The starting design is an antibody Fv modelled against a polyhydroxyalkanoic acid system protein from Pseudomonas. Its light chain (LC) makes most of the contacts, lying across the target's helices, while its heavy chain (HC) meets a neighbouring loop. All structures and binding verdicts here come from computation, not experiment.

Target: MAQEISITRFHALGLELAMDKARALVTDLSQQYGLKHQWSGNNASVKHGLTGITGQLKVAEDELRVYVDLNFLQRALKGLIEAEINKVLDSALT

Starting design: VH: EVQLQESGPSLVKPSQTLSLTCSVTGDSVTSGIWSWIRKFPGNKLEYMGYINPEGGTAYHPSLKSRISITRDTSKNQHYLQLSSVTTEDTATYYCANLQKDYWGEGTLVTVSA VL: DIVLTQSPATLSVTPGDSVSLSCRASQSISFFLHWYQQKSHESPRLLIKYMFIRNSGIPSRFSGSGSGTDFTLSINSVETEDFGMYFCQQSANDHITFGGGTKLEIK

Modelled complex:
């Protein structure tokens, strides 16, 4: 069975600055991990090539939401992925 | 039980194309990512590239102009071609599926005039 | 490319000793670090995947730990069948790389 990660991080940056930081973050992560990504409005979708893990980033005026889809074989990675996402969001939102 | 077996020439002359076959039994060559890895004298491993289920490939940047990985699904085989070889390409070549920890026995290829 | 530096190059021990092998990445690879063992005349064998997950059938004396750029493979009470080469490998992106290896040999 698939496991889904859902993380919400609140911020006080406003939409414009949050989008600037989110775009920079997605660009940096894509170069670092070989992610394929695309933007649709304030939302990005990403896919990690070697594992097939997919995710979404949604940017709003006062929050960022991150969703990650995991298949059954990837459930052991849930905690690792959550920890990495939280670490990256901590860095990006400071 | 899954088995991978490399086959091809053990001696290749400089400037020629090295061609190797990986025969897969017990799993489909379209199931997952299938890779070539080589081990140089001195125990250094180099990941060469892969072919994915859709037939897409990715190659090590230093090999990109010389390497081709292809497959034949009817024979359940995948192939390595490395053109313009030099003595620096002398290595033991492995086919593998790293995600499933499948490895061939490896085949030593010597490039020598 | 992401360079993985393994140390020491050679580690000489007596069976029963506990050891740690080091792998350092040139940039953060998060948890995408794996450990392989290769004995003479054999193919590599996956020991630890994703930093600390033991592969099926691997004895519990093998364990992995680390963070981002610094990774350790630990072997508690080395057995005679453990001697050989150990490689780290990263899969953070499509340009997979291996470390230079550590030789574990009998003292």
């Amino acid at each position: 069975m698939a496991q889904e990660i859902s993380i919400t991080r609140f911020h006080a940056l406003g939409l414009e600055l949050a989008m600037d930081k989110a775009r920079a973050l997605v660009t940096d992560l894509s170069q670092q991990y070989g992610l394929k990504h695309q933007w649709s409005g304030n939302n990005a979708s990403v896919k990690h090539g070697l594992t097939g893990i997919t995710g979404q980033l949604k940017v709003a005026e006062d929050e960022l939401r991150v969703y990650v889809d995991l298949n059954f074989l990837q459930r052991a990675l849930k905690g690792l992925i959550e920890a990495e996402i939280n670490k990256v969001l901590d860095s990006a939102l400071t | 039980e899954v088995q991978l077996q490399e086959s091809g020439p053990s001696l290749v002359k400089p400037s020629q194309t090295l061609s190797l076959t990986c025969s897969v039994t017990g799993d489909s060559v379209t199931s997952g990512i299938w890779s070539w890895i080589r081990k140089f004298p001195g125990n250094k491993l180099e990941y060469m590239g892969y072919i994915n289920p859709e037939g897409g490939t990715a190659y090590h940047p230093s090999l990109k102009s010389r390497i081709s990985i292809t497959r034949d699904t009817s024979k359940n085989q995948h192939y390595l071609q490395l053109s313009s070889v030099t003595t620096e390409d002398t290595a033991t070549y492995y086919c593998a599926n790293l995600q499933k920890d499948y490895w061939g026995e490896g085949t030593l290829v010597t490039v020598s005039a | 490319d992401i360079v993985l530096t393994q140390s020491p190059a050679t580690l000489s021990v007596t069976p029963g000793d506990s050891v740690s092998l080091s792998c350092r990445a040139s940039q953060s690879i998060s948890f995408f670090l794996h450990w392989y063992q290769q004995k003479s005349h054999e193919s590599p064998r996956l020991l630890i995947k994703y930093m600390f997950i033991r592969n099926s059938g691997i004895p519990s004396r093998f364990s992995g730990s680390g963070s981002g750029t610094d990774f350790t493979l630990s072997i508690n009470s080395v057995e005679t069948e453990d001697f050989g080469m150990y490689f780290c490998q990263q899969s953070a992106n499509d340009h997979i790389t291996f470390g230079g290896g550590t030789k574990l040999e009998i003292k």

Numbering is sequential along each chain, and residues without an HC or LC label belong to the target. The LC covers a hydrophobic helical face at Ala76, Leu77, Leu80 and Ile81, plus Tyr33 and His48, and both chains touch Leu50 in the loop. Each mutant is built from, and compared with, the best design so far: the incumbent.

Q: LC Phe32, in CDR-L1, rests against target Tyr33 and His48. Does LC F32R raise predicted binding?

A: It doesn't; it lowers it. The antibody shifts to another pose, where the arginine only grazes Thr27. A flexible, charged side chain probably cannot replace a ring against these aromatic neighbours.

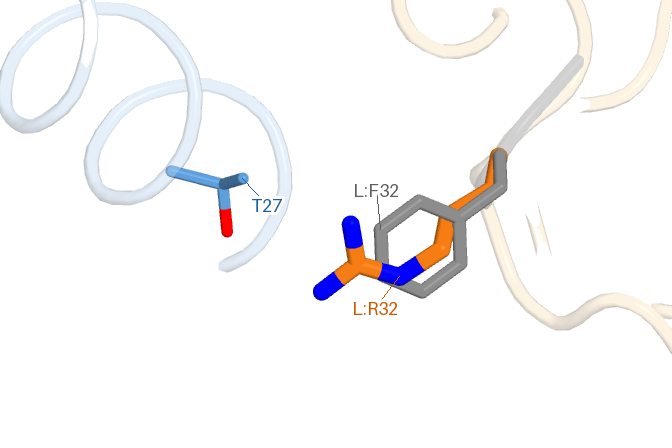
LC F32R near target Thr27, with the old binder overlaid on the new pose; the old side chain is gray, the new one orange and target residues blue. Dashes in these pictures mark polar contacts in a single prediction; a bond that most other predictions lack is treated as absent in the text.

Q: LC Gln27 in CDR-L1 brushes target Gln32, and LC Asn93 in CDR-L3 leans on Tyr33. Do LC Q27L and N93L strengthen the hold?

A: No, predicted binding gets much weaker, and no reliable pose emerges. Both mutations remove a polar amide, but their effects cannot be separated here.

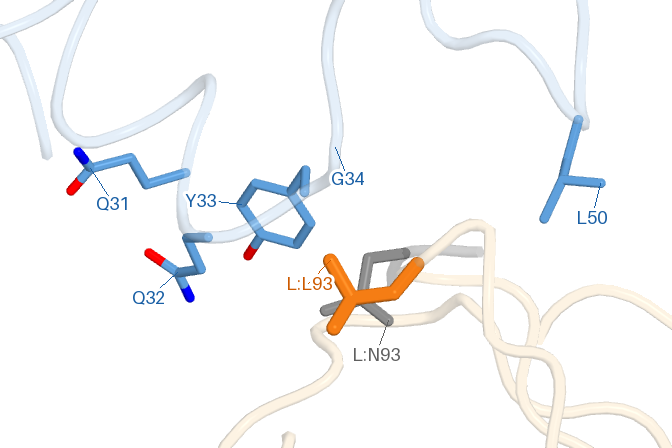
LC N93L with target Gln31, Gln32, Tyr33, Gly34 and Leu50.

Q: Is LC N93G alone, replacing the asparagine against target Tyr33, an improvement?

A: No, it is a large predicted regression, again without a dependable pose. Glycine removes the side chain and may loosen the loop. Since the leucine mutant also suffers, asparagine's particular shape and polarity may matter.

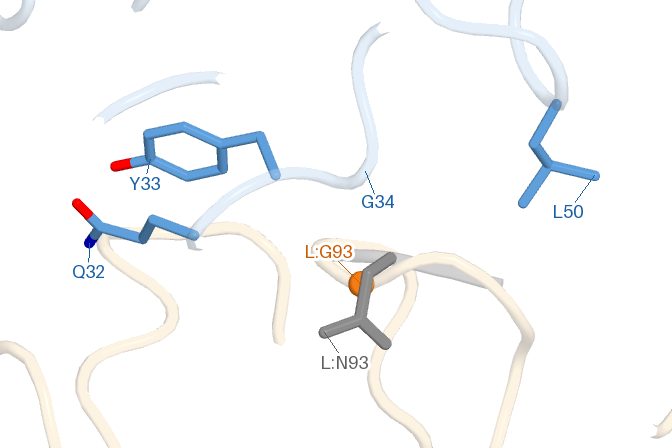
LC N93G with target Gln32, Tyr33, Gly34 and Leu50.

Q: HC Ile33 in CDR-H1 skims target Leu50, and LC Phe52 in CDR-L2 sits on Leu80. How would HC I33E with LC F52W change engagement?

A: Predicted engagement weakens sharply, and the pose becomes uncertain. A charge beside leucine could be costly, as could a bulkier ring against the helix.

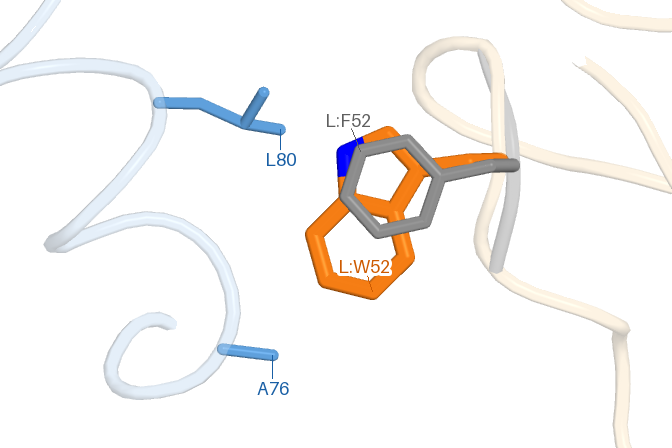
LC F52W, overlaid on the earlier pose, with target Ala76 and Leu80.

Q: LC Ile53 in CDR-L2 touches target Ala76, and LC Ile96 in CDR-L3 touches Leu50. Do LC I53L and I96L raise binding?

A: They don't; predicted binding falls. LC Leu96 keeps its partner, but LC Leu53 only brushes Ala76 and Leu77. Moving the side chain's branch point may loosen the fit despite similar hydrophobicity.

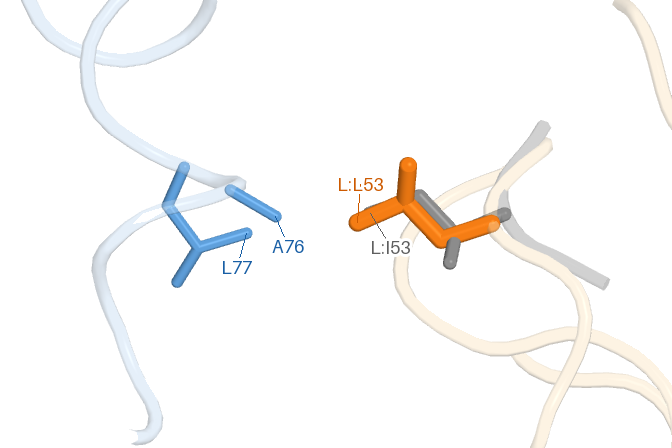
LC I53L with target Ala76 and Leu77.

Q: LC Tyr50 in CDR-L2 lies on target Leu77. LC Ala92 in CDR-L3 touches Tyr33 and hydrogen-bonds through its backbone to His48. Do LC Y50L and A92I strengthen the hold?

A: No, the predicted hold is far weaker, with no trustworthy pose. Isoleucine may crowd a spot suited to alanine, or the tyrosine may be missed.

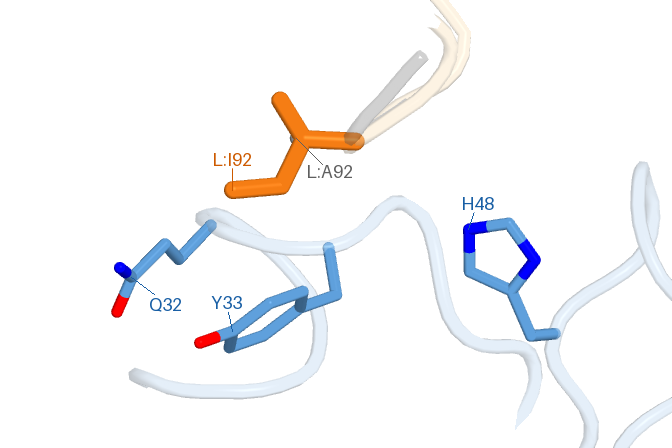
LC A92I with target Gln32, Tyr33 and His48.

Q: LC Ser91, in CDR-L3, scarcely reaches target His48 and Leu50. Is LC S91F an improvement?

A: Yes, a predicted improvement, and it becomes the incumbent. The phenylalanine presses against Thr51, and its backbone hydrogen-bonds to His48. Elsewhere, LC Lys49 gains contact with Leu73, LC Tyr50 with Thr51, and LC Phe52 with Leu77. The ring seems to fill spare room and resettle the interface, outweighing the loss of hydrogen bonds from LC Ser28 to Gln32 and LC Ser30 to Glu84.

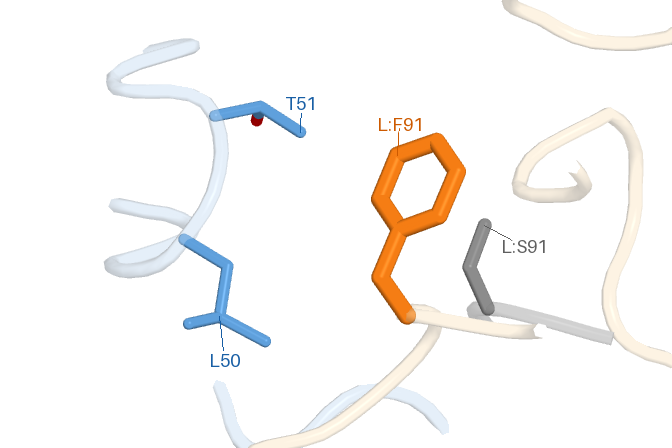
LC S91F with target Leu50 and Thr51.

Q: HC Pro53 in CDR-H2 has no lasting target contact, while LC Ser30 in CDR-L1 touches Tyr33. How would HC P53I with LC S30L change engagement?

A: Predicted engagement strengthens, and both mutations are kept. LC Leu30 spans Tyr33 and Glu84, while HC Ile53 finds no steady partner. Leucine's longer nonpolar reach is a plausible explanation, though neither mutation is tested alone.

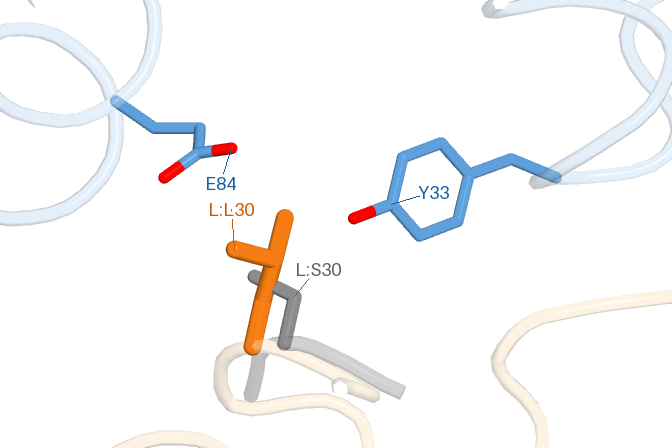
LC S30L with target Tyr33 and Glu84.

Q: LC Tyr50 now contacts target Thr51, Leu73 and Leu77 and hydrogen-bonds to Gln74, while LC Phe52 covers Ala76, Leu77 and Leu80. Do LC Y50F and F52Y raise binding?

A: They don't; predicted binding drops steeply. LC Phe50 loses Gln74 and Leu73, and LC Lys49 and LC Ile53 also let go of Leu73. LC Tyr52 keeps Leu80 and bonds to Ala76's backbone, but leaves Leu77. The new hydrogen bond apparently cannot repay the lost bond and packing.

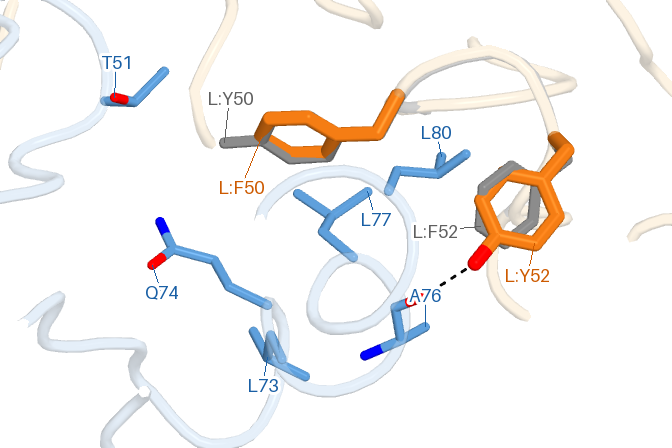
LC Y50F and F52Y with target Thr51, Leu73, Gln74, Ala76, Leu77 and Leu80.

Q: Does LC Y50L alone, replacing the tyrosine that bridges target Thr51 and the helix, strengthen the hold?

A: No, predicted binding gets much weaker. The pose changes, putting the leucine on Leu77, Leu80 and Ile81. Hydrophobic contact alone seems insufficient: like phenylalanine, leucine has no hydroxyl to offer Gln74.

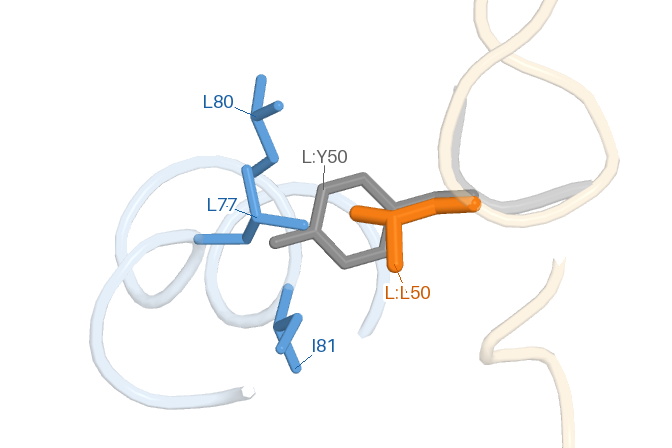
LC Y50L with target Leu77, Leu80 and Ile81, the old binder overlaid on the new pose.

Q: HC Tyr50 in CDR-H2 rests on target Leu50, and LC Met51 in CDR-L2 grazes Leu80. Is HC Y50R with LC M51I an improvement?

A: No, a large predicted regression. Neither new residue holds a steady contact, although LC Phe31 picks up target Ile53. Trading a ring for a charge beside Leu50 is a likely cost, but the LC mutation may contribute.

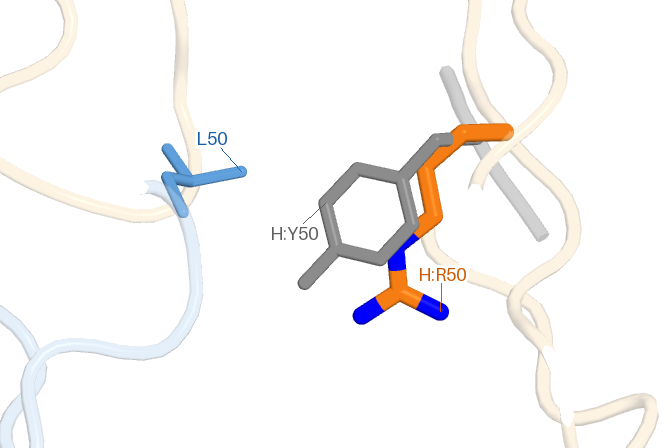
HC Y50R with target Leu50.

Q: HC Gln99 in CDR-H3 hydrogen-bonds to target Leu50's backbone, and LC Phe52 covers Ala76, Leu77 and Leu80. How would HC Q99N with LC F52S change engagement?

A: Modelled engagement weakens. HC Asn99 preserves the bond, whereas LC Ser52 loses hold of the helix. That suggests, without proving, that the missing ring is responsible.

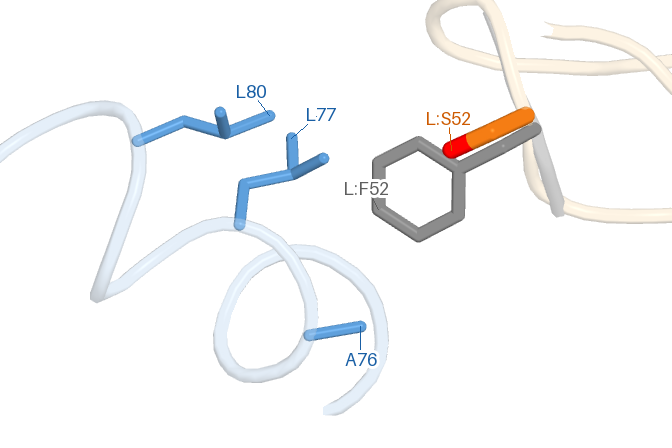
LC F52S with target Ala76, Leu77 and Leu80.

Q: In the incumbent, HC Ile33 sits against target Leu50. Does HC I33S raise binding?

A: It doesn't; it lowers predicted binding. Serine makes no lasting contact and is probably too short and polar to help enclose the leucine.

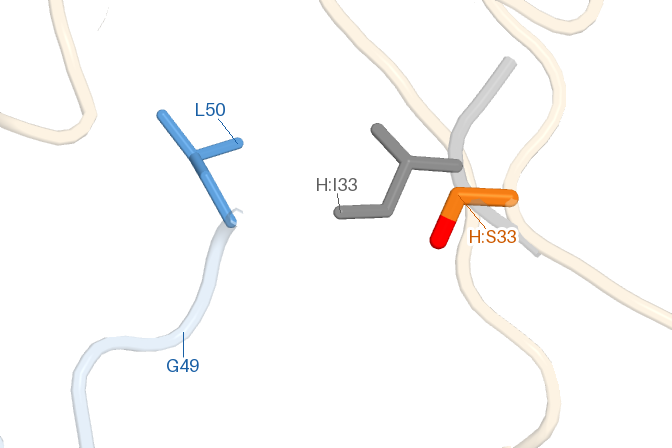
HC I33S with target Gly49 and Leu50.

Q: LC Ser28, in CDR-L1, now only skims target Gln32 and Tyr33. Does LC S28N strengthen the hold?

A: No, predicted binding stays roughly where it was, and the incumbent stands. The backbone hydrogen bond to Gln32 returns, but seems worth little by itself.

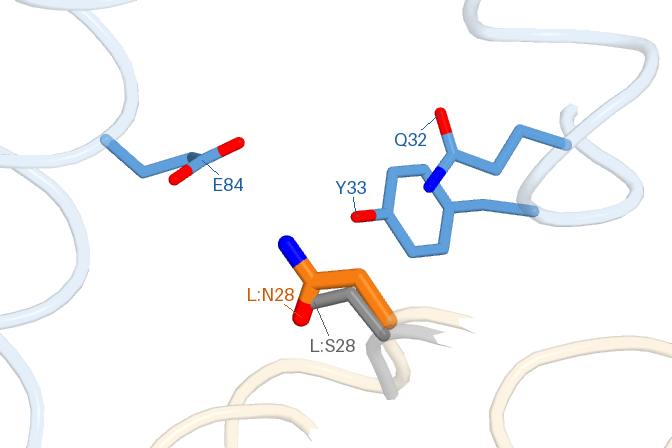
LC S28N with target Gln32, Tyr33 and Glu84.

Q: LC Phe31 in CDR-L1 lies across target Leu77, Leu80 and Ile81, and LC Phe52 across Ala76, Leu77 and Leu80. Is LC F31D with F52M an improvement?

A: No, a severe predicted regression, with no convincing pose. Two rings leave the hydrophobic face at once, and burying a charged aspartate there would probably be expensive.

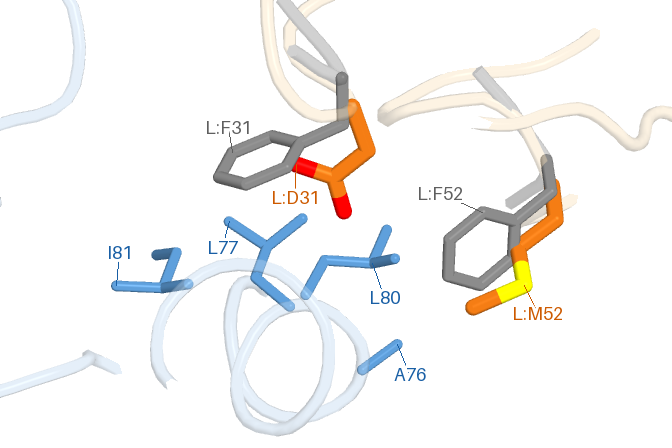
LC F31D and F52M with target Ala76, Leu77, Leu80 and Ile81.

Q: HC Gly32 in CDR-H1 has no stable target contact, and LC Ser28 brushes Gln32 and Tyr33. How would HC G32D with LC S28Y change engagement?

A: Predicted engagement strengthens, making this mutant the incumbent. LC Tyr28 restores the backbone bond to Gln32 and also lies against Glu84, hydrogen-bonding to it. Since asparagine restores the Gln32 bond without benefit, reaching Glu84 may be the difference. HC Asp32 has no steady partner, though an indirect effect remains possible.

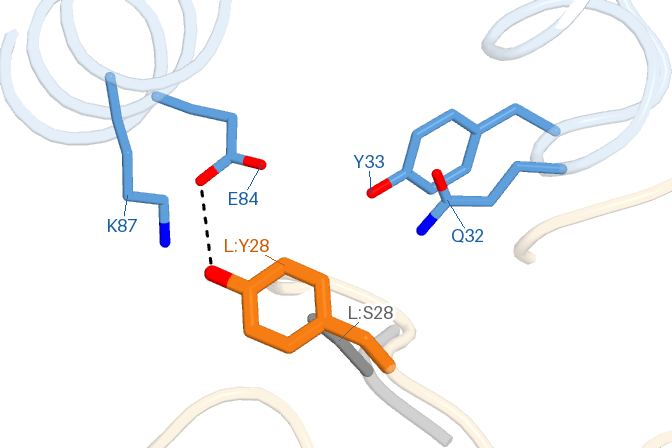
LC S28Y with target Gln32, Tyr33, Glu84 and Lys87.

Q: LC Phe91 presses on target Thr51 and bonds through its backbone to His48. Does LC F91L raise binding?

A: It doesn't; predicted binding falls sharply. Leucine merely grazes His48 and Leu50. LC Lys49 and LC Ile53 lose Leu73, and LC Tyr50 loses its bond to Gln74. Neither serine nor leucine matches phenylalanine, suggesting that the ring helps seat CDR-L2 as well.

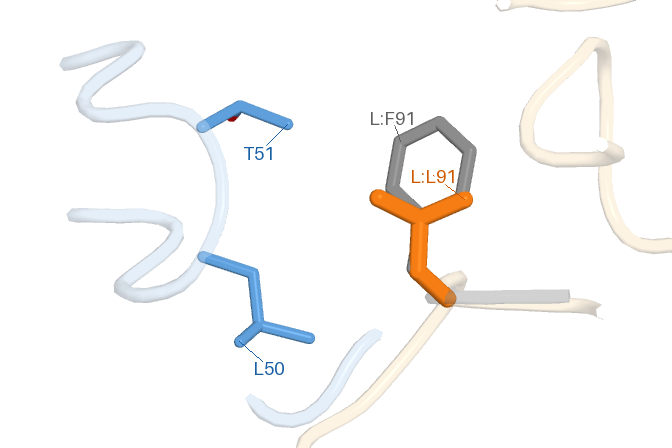
LC F91L with target Leu50 and Thr51.

The best design overall carries HC G32D and P53I with LC S28Y, S30L and S91F. It is predicted to bind far better than the start, through a confidently modelled interface.

Final design: VH: EVQLQESGPSLVKPSQTLSLTCSVTGDSVTSDIWSWIRKFPGNKLEYMGYINIEGGTAYHPSLKSRISITRDTSKNQHYLQLSSVTTEDTATYYCANLQKDYWGEGTLVTVSA VL: DIVLTQSPATLSVTPGDSVSLSCRASQYILFFLHWYQQKSHESPRLLIKYMFIRNSGIPSRFSGSGSGTDFTLSINSVETEDFGMYFCQQFANDHITFGGGTKLEIK

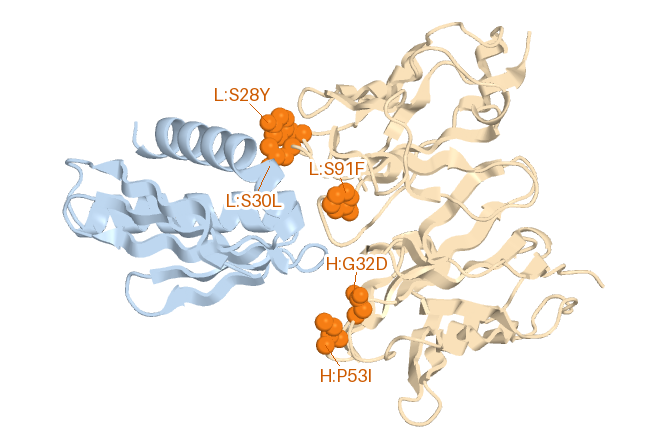
The final complex, with the target pale blue, the binder pale orange and side chains that differ from the start as orange spheres.

So what does this target want? Along the helical face from Leu73 to Ile81, the predictions favor hydrophobic cover from LC Phe31, LC Phe52 and LC Ile53, although that evidence comes from paired mutations. Single mutations support LC Tyr50, with its bond to Gln74, and the rings of LC Phe91 at Thr51 and LC Phe32 at Tyr33 and His48.

Near target Tyr33, they favor keeping LC Asn93 and, less certainly, a small LC Ala92. Longer side chains reaching Glu84, LC Tyr28 and LC Leu30, appear helpful, though each arrives with an HC mutation. Target Leu50 is best surrounded by HC Ile33, HC Tyr50 and LC Ile96, with the amide of HC Gln99 bonding to its backbone.

The predictions argue against putting charges beside these hydrophobic patches, shrinking the side chains that cover them, and assuming that leucine can stand in for an aromatic ring.